# Replacing residues in an antibody against a Salmonella chaperone

The target is a periplasmic fimbrial chaperone from Salmonella enterica: MDKTHPWQTKLTLTYQSDGVIFDNPTPFYLVISNAGSKENETASGFKNLLIAPREKVTSPIKGASLGSSPVVGYVDDYGGHRLLVFTCSGNTCKVNEEKTRDAEKKANK

The starting antibody Fv, numbered sequentially along each chain (H: heavy, L: light; target residues take no prefix): VH: QVQLVQSGSELKKPGASVKVSCKASEYALAGPAVNWVKQAPGQGFEWMGWIKTDTGKPTYAQGFTGRFVFSLDTSVSTAYLQISSLKAEDTATYYCANGAAGIIVYWGQGTTVTVSS VL: DVVMTQTPPSLPVNPGEPASISCRSSQSLLDSFGDNNLHWYLQKPGQSPQLLIYKASNQVSGVPDRFSGSGSGTDFTLKISWVEAEDVGVYFCSQTLKKPYTFGGGTKLEIK

Co-folded model of the target and the binder:
């Protein structure tokens, strides 16, 4: 696991009536290549996102399509596709680091 | 909003050296690497290579492995391009640029170096 | 090196008309993840280049909807569905699949 990726785990999601907010609190650009309710699933209407430092982007996908444990794909600094597994509380979702490590181990097999 | 601000244009004689600066306007040099790009008069863009912002390790494209040096001063959020033994063919506008995921997202305003006898 | 061939080199257009710019690569830009590593930029007069479209078809937030990208593999197109005066400048494509990264020769868009 690349030790220089703690900032991607700071991505948060907020479900709203008109979409899902992807919030990048880091000083780096973040490319989101996929979002779904589980690994290898893409929510209807999702399109790749380029999120500037300390900015938010609203995707018009439905929070229901992501559910309570969304899986988000991002592109790392080297062009590799990586995963983030979230746990939601109410309308706000944060990365679950343990589930993310487990999903990354599976994906590498 | 991140901006890259480059040093002013320079007129140099053959054999001299130049050091172009590229300062990020926010917390750090935004993005994982600062790219350097050359645009000679009347020609397209040519990628010179990059320098990784976390390690300071440069990578040079094949045509830029000799007289060209990339460096960083992270204390002032500034990247540098130094060109030694200037030749007429080095006359160009030089850009620094940064981004993420193999995408160059934003560019400095460019620094024109003119090498003239 | 991957050669990027961009056409046309100059594109005079009346306001309100569509415009189309082609970028062709000497080898496929499609990677093993299914991404086309082709990007479009605009350099307005006196300004820094600005990213419009990344990975062939993904529009950058804040870029007007009249700009769209399409294509795959070796043939790519940037379309402007109607041209406005603020769109003047030089458009260029770039590839980031293989180092060295390479660029198209540019298309100067002008109002007639």

All structures and binding outcomes here are computational predictions, and none comes from an assay.

## CDR-H3 and its neighbouring loops

Step 1. H:Gly102 and L:Asn37 make no steady target contact, and L:Lys55 grazes Val75. What does H:Gly102→Leu + L:Asn37→Tyr + L:Lys55→Ser do?

Prediction: Computed affinity rises, and this becomes the working design. In a shifted pose, H:Leu102 packs against Tyr78 and Gly79, L:Tyr37 hydrogen-bonds to the Gly79 backbone, and L:Asp31 bonds to His81. L:Ser55 has no steady contact. Longer side chains reaching this target loop probably help.

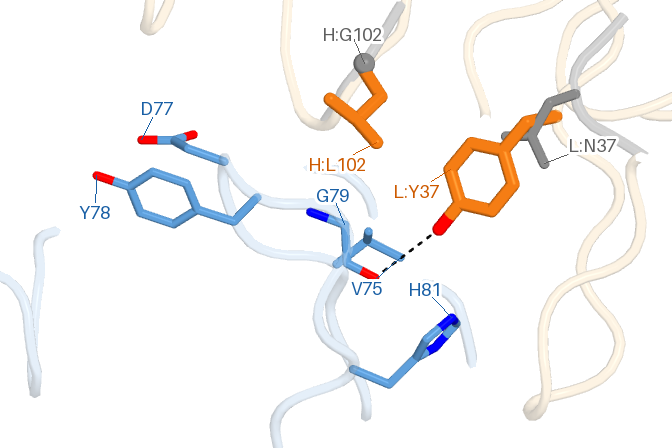
H:Gly102→Leu + L:Asn37→Tyr near Tyr78 and Gly79, with old side chains gray, new ones orange and target residues blue. The close-ups each come from a single predicted structure, whose polar contacts are dashed; the text goes by what most predictions agree on, which may be fewer bonds.

Step 2. H:Pro32 touches Asp77, H:Ala100 and H:Tyr106 touch Tyr29, and L:Asp35 hydrogen-bonds to His81. What follows from H:Pro32→Ala + H:Ala100→Leu + H:Tyr106→Asn + L:Asp35→His?

Prediction: Predicted affinity falls sharply, and no reliable pose emerges. Four contacting residues change together, so none can be singled out.

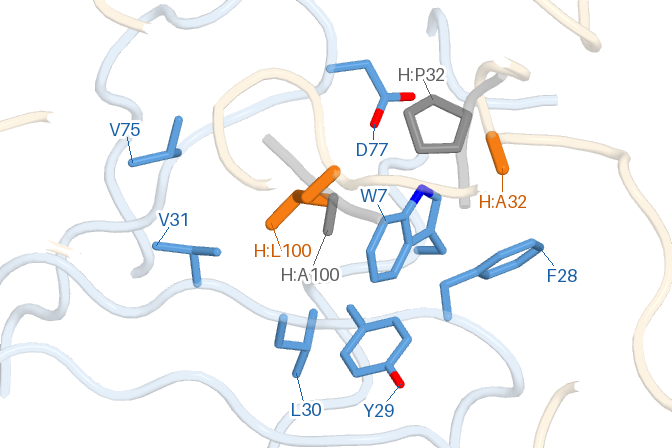
H:Ala100→Leu + H:Pro32→Ala near Tyr29 and Asp77.

Step 3. H:Ala30 brushes Pro27 and Pro53, while H:Leu102 lies against Tyr78 and Gly79. How does H:Ala30→Ile + H:Leu102→Phe fare?

Prediction: It is far inferior by the score, and its placement is uncertain. Either larger side chain may crowd the interface.

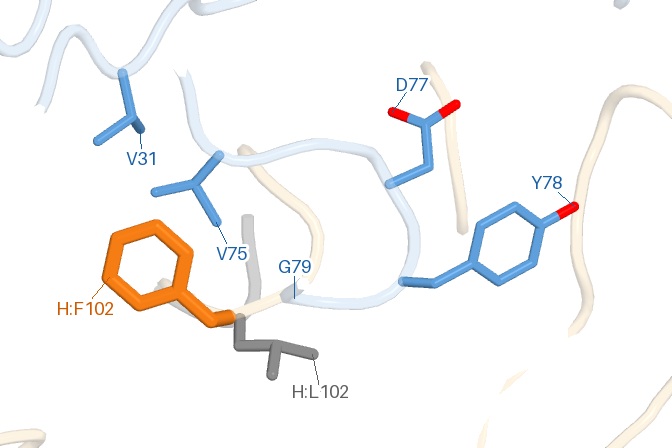
H:Leu102→Phe near Tyr78 and Gly79.

Step 4. H:Gly31 just reaches Phe28, and L:Phe33 rests on His81. What about H:Gly31→Trp + L:Phe33→Tyr?

Prediction: Modelled affinity drops steeply, with no dependable pose. Tryptophan in place of glycine is the more drastic change and the likelier cause.

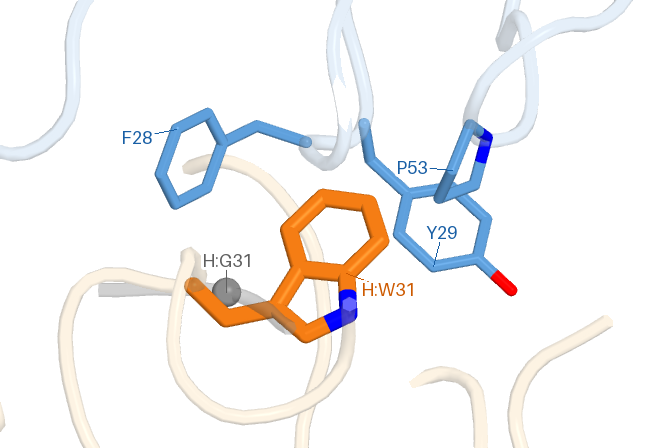
H:Gly31→Trp near Phe28 and Tyr29, with the variant overlaid on the earlier pose.

Step 5. L:Asp31 hydrogen-bonds to His81, which L:Phe33 also touches. What does L:Asp31→Asn + L:Phe33→Tyr do?

Prediction: Predicted affinity rises greatly, giving a new working design. L:Tyr33 covers Gly80 and His81, while L:Asn31 loses the hydrogen bond and only skims Gly79. These contacts hardly explain so large a gain, though removing a charge near L:Asp35 might help. Tyrosine is evidently acceptable here, which points to tryptophan as the problem in step 4.

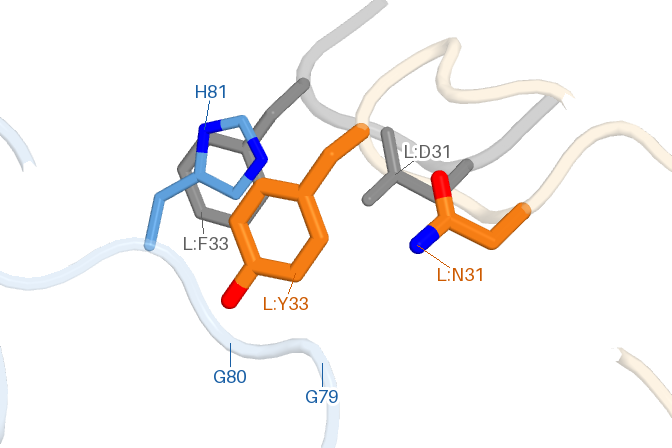
L:Phe33→Tyr + L:Asp31→Asn beside Gly79, Gly80 and His81.

Step 6. H:Pro32 meets Asp77, L:Tyr33 meets Gly80 and His81, and L:Ser55 and L:Lys99 lack steady contacts. How does H:Pro32→Phe + L:Tyr33→Phe + L:Ser55→Lys + L:Lys99→Leu compare?

Prediction: It is inferior by the score. Both phenylalanines keep the old contacts, L:Phe33 adds Gly79, and the other two contribute little or no contact. The loss has no clear structural explanation.

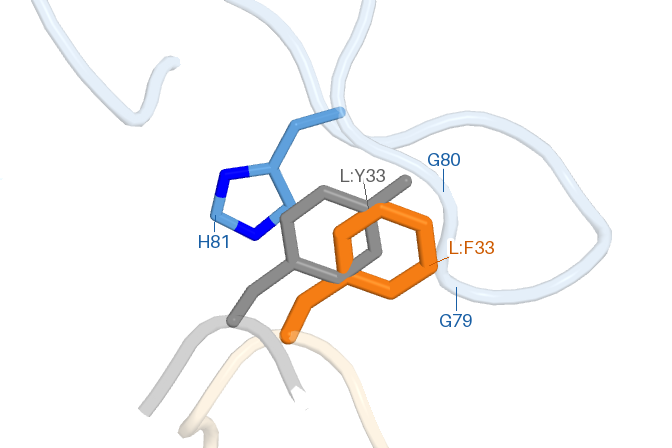
L:Tyr33→Phe beside Gly79, Gly80 and His81.

## The heavy-chain loops and the Tyr29 region

Step 7. H:Gly31 grazes Phe28, H:Ala101 packs against Val31 and Val75, and L:Tyr37 now only brushes Val75 and Gly79. L:Tyr54 touches Asn48 and Leu50, bonding to the latter's backbone. What comes of H:Gly31→Glu + H:Ala101→Val + L:Tyr37→Gln + L:Tyr54→Phe?

Prediction: Computed affinity falls. H:Glu31 gains Phe28 and Tyr29, but H:Val101 trades the valines for Asp77, L:Gln37 loses touch and L:Phe54 cannot make the hydrogen bond. H:Ala100 and H:Leu102 also let go of Tyr29 and Tyr78, suggesting that CDR-H3 sits less well.

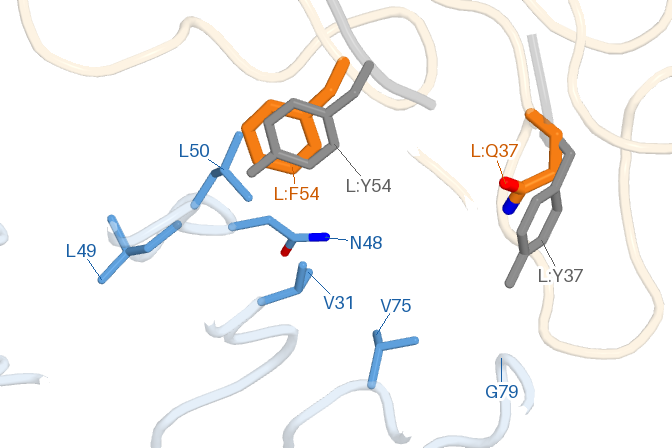
L:Tyr54→Phe + L:Tyr37→Gln near Asn48, Leu50 and Val75.

Step 8. H:Tyr27 lies against Pro27, Pro53 and Arg54, and H:Lys52 just reaches Tyr78. What does H:Tyr27→Arg + H:Lys52→Tyr do?

Prediction: Predicted affinity falls a long way. H:Tyr52 packs against Tyr78, but H:Arg27 holds no steady contact. A positive charge probably suits neither the nonpolar prolines nor Arg54.

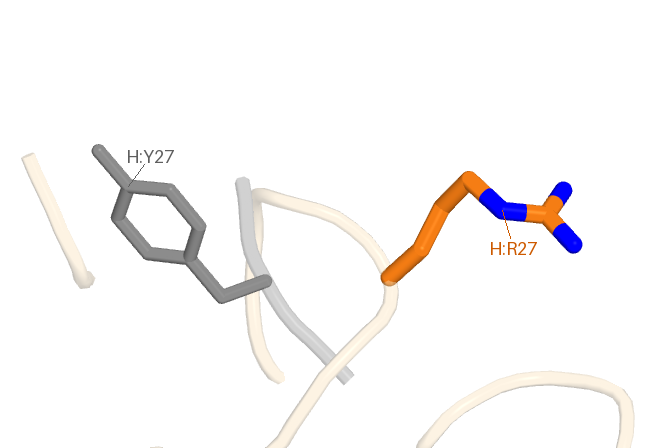
H:Tyr27→Arg, with the old binder overlaid on the new pose and no target residue close enough to draw.

Step 9. H:Tyr106 rests on Tyr29, and L:Tyr54 engages Asn48 and Leu50. How does H:Tyr106→Gly + L:Tyr54→Val fare?

Prediction: The variant is far inferior by the score and has no trustworthy pose. Removing both rings may leave too little surface against the target.

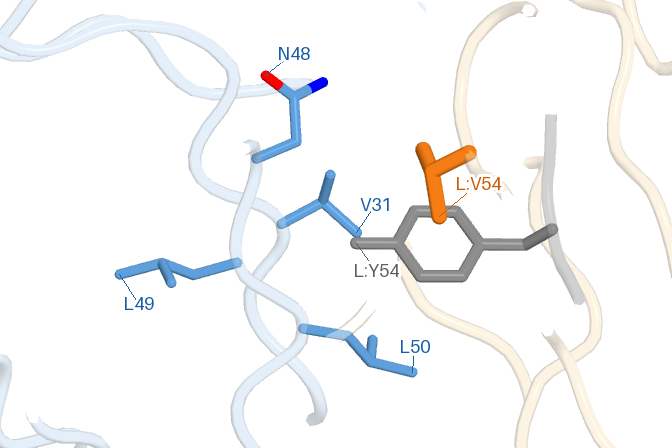
L:Tyr54→Val near Asn48, Leu49 and Leu50.

Step 10. H:Ala28, H:Leu29 and H:Val34 have no steady contacts, whereas H:Tyr106 touches Tyr29. What follows from H:Ala28→Gly + H:Leu29→Phe + H:Val34→Met + H:Tyr106→Lys?

Prediction: Modelled affinity rises, and the working design takes all four. The new residues make at most glancing contacts. However, H:Val2 and H:Ala30 now pack against Tyr29, and H:Ala30 forms a backbone-to-backbone hydrogen bond with it. The benefit may be indirect, through a reshaped CDR-H1.

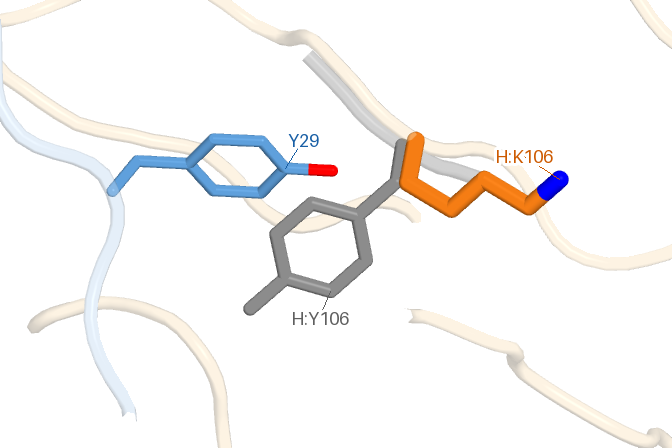
H:Tyr106→Lys beside Tyr29.

Step 11. H:Phe29 skims Pro27 and Phe28, H:Ala100 touches Tyr29, and L:Asp35 bonds to His81. What about H:Phe29→Ile + H:Ala100→Phe + L:Asp35→Tyr?

Prediction: Predicted affinity falls steeply. H:Phe100 reaches Phe28 and Tyr29, L:Tyr35 exchanges His81 for Val31 and Val75, and H:Ile29 loses contact. The pose shifts, breaking the H:Ala30 backbone bond and the H:Val2 packing, perhaps to accommodate the added rings.

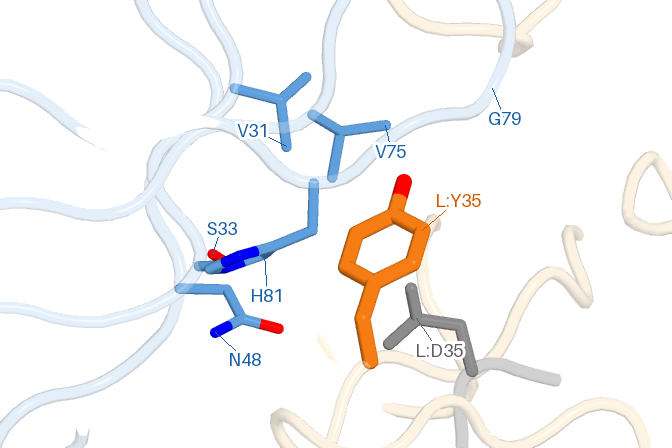
L:Asp35→Tyr near Val31, Val75 and His81.

## The Asn48–Leu50 strand and the rim

Step 12. L:Tyr33 covers Gly80 and His81. L:Tyr54, a framework residue, now hydrogen-bonds to Asn48 and the Asn48–Leu50 backbone as well as packing there. What does L:Tyr33→His + L:Tyr54→Trp do?

Prediction: Computed affinity is about unchanged. L:His33 keeps His81, and L:Trp54 spreads over Val31 and Asn48–Leu50. Its broader packing may offset the missing hydrogen bonds and the contacts lost by H:Ala100 and H:Ala101.

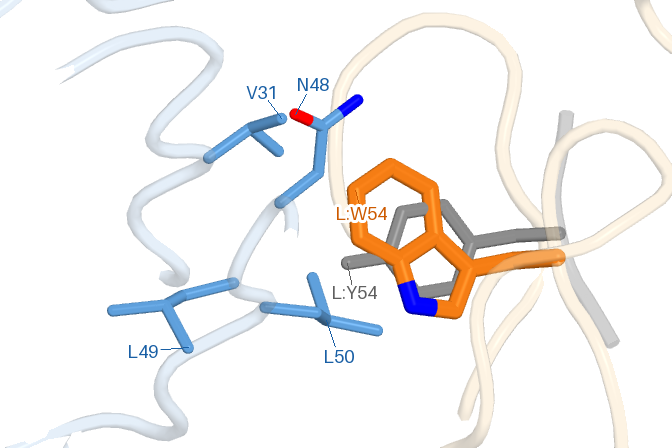
L:Tyr54→Trp near Val31, Asn48 and Leu50.

Step 13. H:Ala30, H:Asp54, L:Asp35 and L:Tyr54 hydrogen-bond to Tyr29, Met1, His81 and Asn48–Leu50, respectively. How does H:Ala30→Ser + H:Asp54→Tyr + L:Asp35→Phe + L:Tyr54→Phe compare?

Prediction: It is inferior by the score. Each position still touches its partners, but all four lose their hydrogen bonds. Extra packing on Val31 and Val75 apparently fails to compensate.

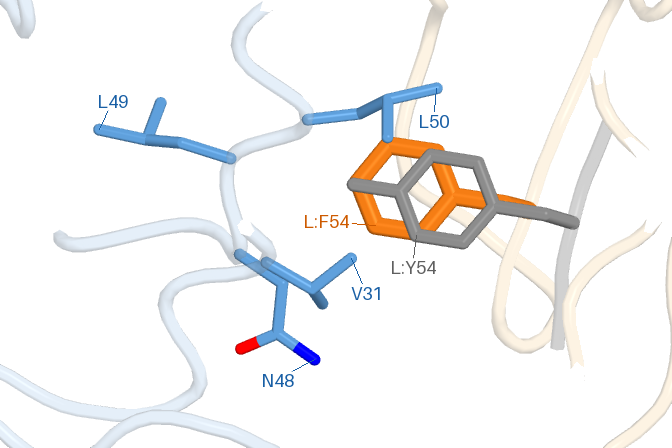
L:Tyr54→Phe beside Asn48, Leu49 and Leu50.

Step 14. H:Tyr27 meets Pro27 and Arg54, H:Gly31 grazes Phe28, and L:Tyr54 holds Asn48–Leu50. What comes of H:Tyr27→Lys + H:Gly31→Glu + L:Tyr54→Gln?

Prediction: Predicted affinity drops heavily, and the pose is unresolved. Lysine may be repelled by Arg54, and glutamine offers polar groups but no ring for Leu50.

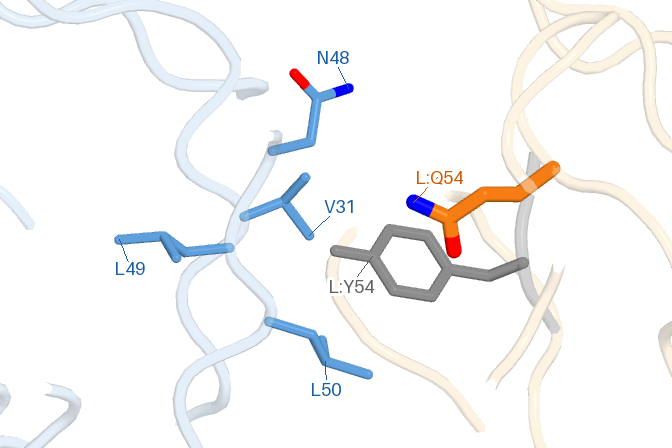
L:Tyr54→Gln near Asn48, Leu49 and Leu50.

Step 15. H:Gly31 brushes Phe28, H:Pro32 touches Asp77, L:Tyr33 covers Gly80 and His81, and L:Tyr54 bonds to Asn48–Leu50. What about H:Gly31→Ser + H:Pro32→Met + L:Tyr33→His + L:Tyr54→Phe?

Prediction: The score stays roughly level. H:Met32 keeps Asp77, L:His33 keeps His81, and L:Phe54 packs along the strand, though H:Ala30 releases Tyr29. The L:Tyr54 hydroxyl seems dispensable here, so its loss alone may not explain steps 7 and 13.

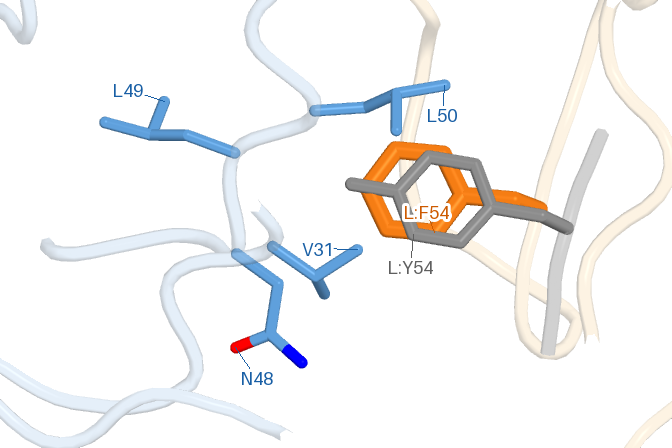
L:Tyr54→Phe against Asn48, Leu49 and Leu50.

Step 16. H:Ala30 packs against Tyr29 and bonds to its backbone, while L:Val60 skims Leu50. What does H:Ala30→Leu + L:Val60→Phe do?

Prediction: Modelled affinity falls. L:Phe60 packs against Leu50, but L:Tyr54 loses its Leu49 bond and H:Leu30 leaves Tyr29 for Pro53. Leucine may be too large to let the backbones pair.

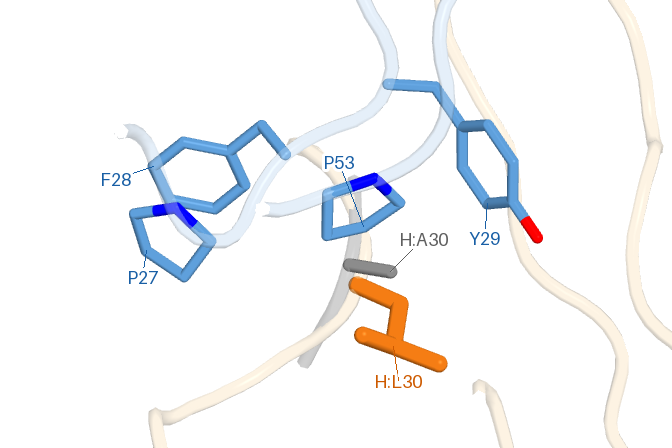
H:Ala30→Leu near Tyr29 and Pro53.

Step 17. H:Tyr27 touches Pro27 and Arg54, and L:Tyr54 engages Asn48–Leu50. How does H:Tyr27→Met + L:Tyr54→His fare?

Prediction: Predicted affinity holds about steady. H:Met27 lies against Pro53 and Arg54, L:His54 keeps Leu50, and L:Asn58 bonds to the Asn48 backbone. An uncharged chain and a smaller ring seem adequate substitutes, even as H:Ala100 and H:Ala101 lose their former contacts.

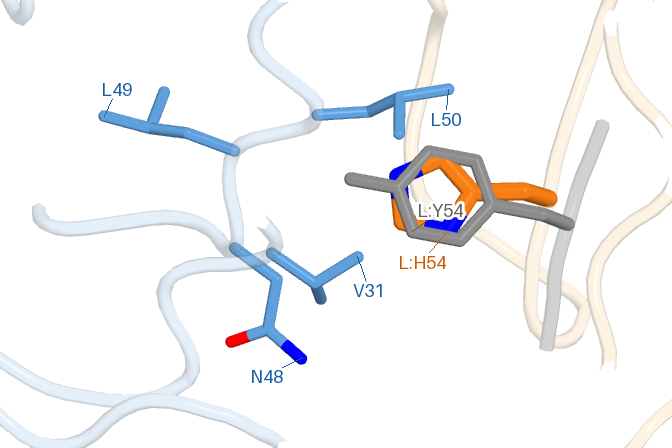
L:Tyr54→His near Asn48 and Leu50.

Step 18. H:Ile103 grazes Val31, L:Tyr33 covers Gly80 and His81, and L:Tyr54 holds Asn48–Leu50. What follows from H:Ile103→Phe + L:Tyr33→Thr + L:Tyr54→Val?

Prediction: It is far inferior by the score, with no credible pose. Short, branched side chains probably cannot replace the light-chain rings, though H:Phe103 may also interfere.

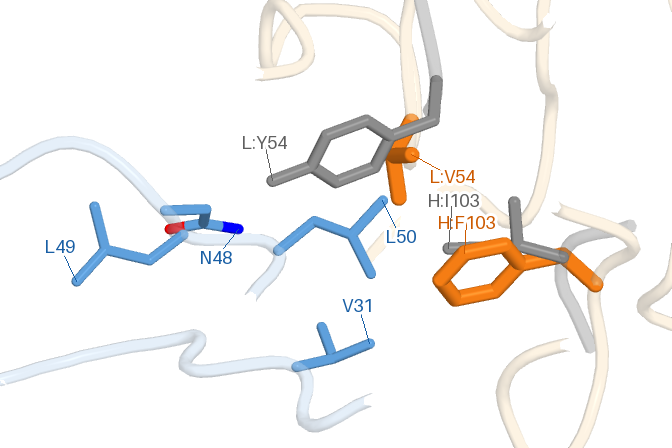
L:Tyr54→Val + H:Ile103→Phe near Val31 and Leu50.

## What the target wants

The best design comes from step 10 and also carries steps 1 and 5. Its modelled interface is confident, and its predicted affinity is far above the start's: VH: QVQLVQSGSELKKPGASVKVSCKASEYGFAGPAMNWVKQAPGQGFEWMGWIKTDTGKPTYAQGFTGRFVFSLDTSVSTAYLQISSLKAEDTATYYCANGAALIIVKWGQGTTVTVSS VL: DVVMTQTPPSLPVNPGEPASISCRSSQSLLNSYGDNYLHWYLQKPGQSPQLLIYSASNQVSGVPDRFSGSGSGTDFTLKISWVEAEDVGVYFCSQTLKKPYTFGGGTKLEIK

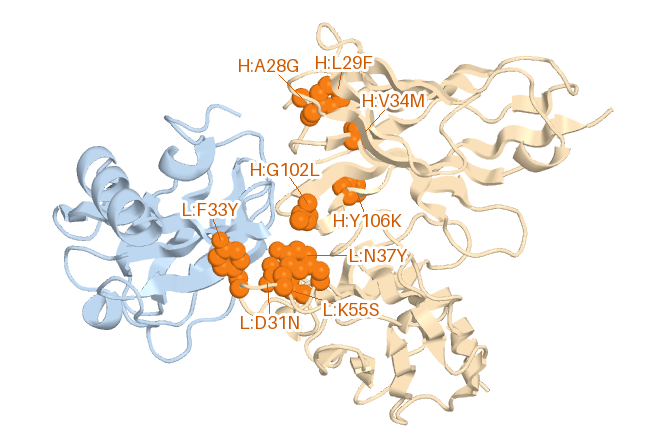
The final complex, with the target pale blue, the binder pale orange and side chains that differ from the start as orange spheres.

Because replacements came in groups, preferences at single positions are inferences. The predictions favor aromatic rings at L:54, against Asn48–Leu50, and at L:33, against His81. Tyrosine serves at both, and histidine is tolerated. They also favor keeping L:Asp35 as a hydrogen-bond partner for His81.

On the heavy chain, they favor small residues at H:30, H:100 and H:101, close to Tyr29, Val31 and Val75, with H:Val105 against Tyr29 and Leu50 and H:Leu102 against Tyr78. Beside Arg54, H:27 suits an uncharged tyrosine or methionine.

The patterns to avoid, by these predictions, are positive charge at H:27, added bulk at H:30, H:31 or H:100, a ring at L:35, and loss of the ring at L:33 or L:54.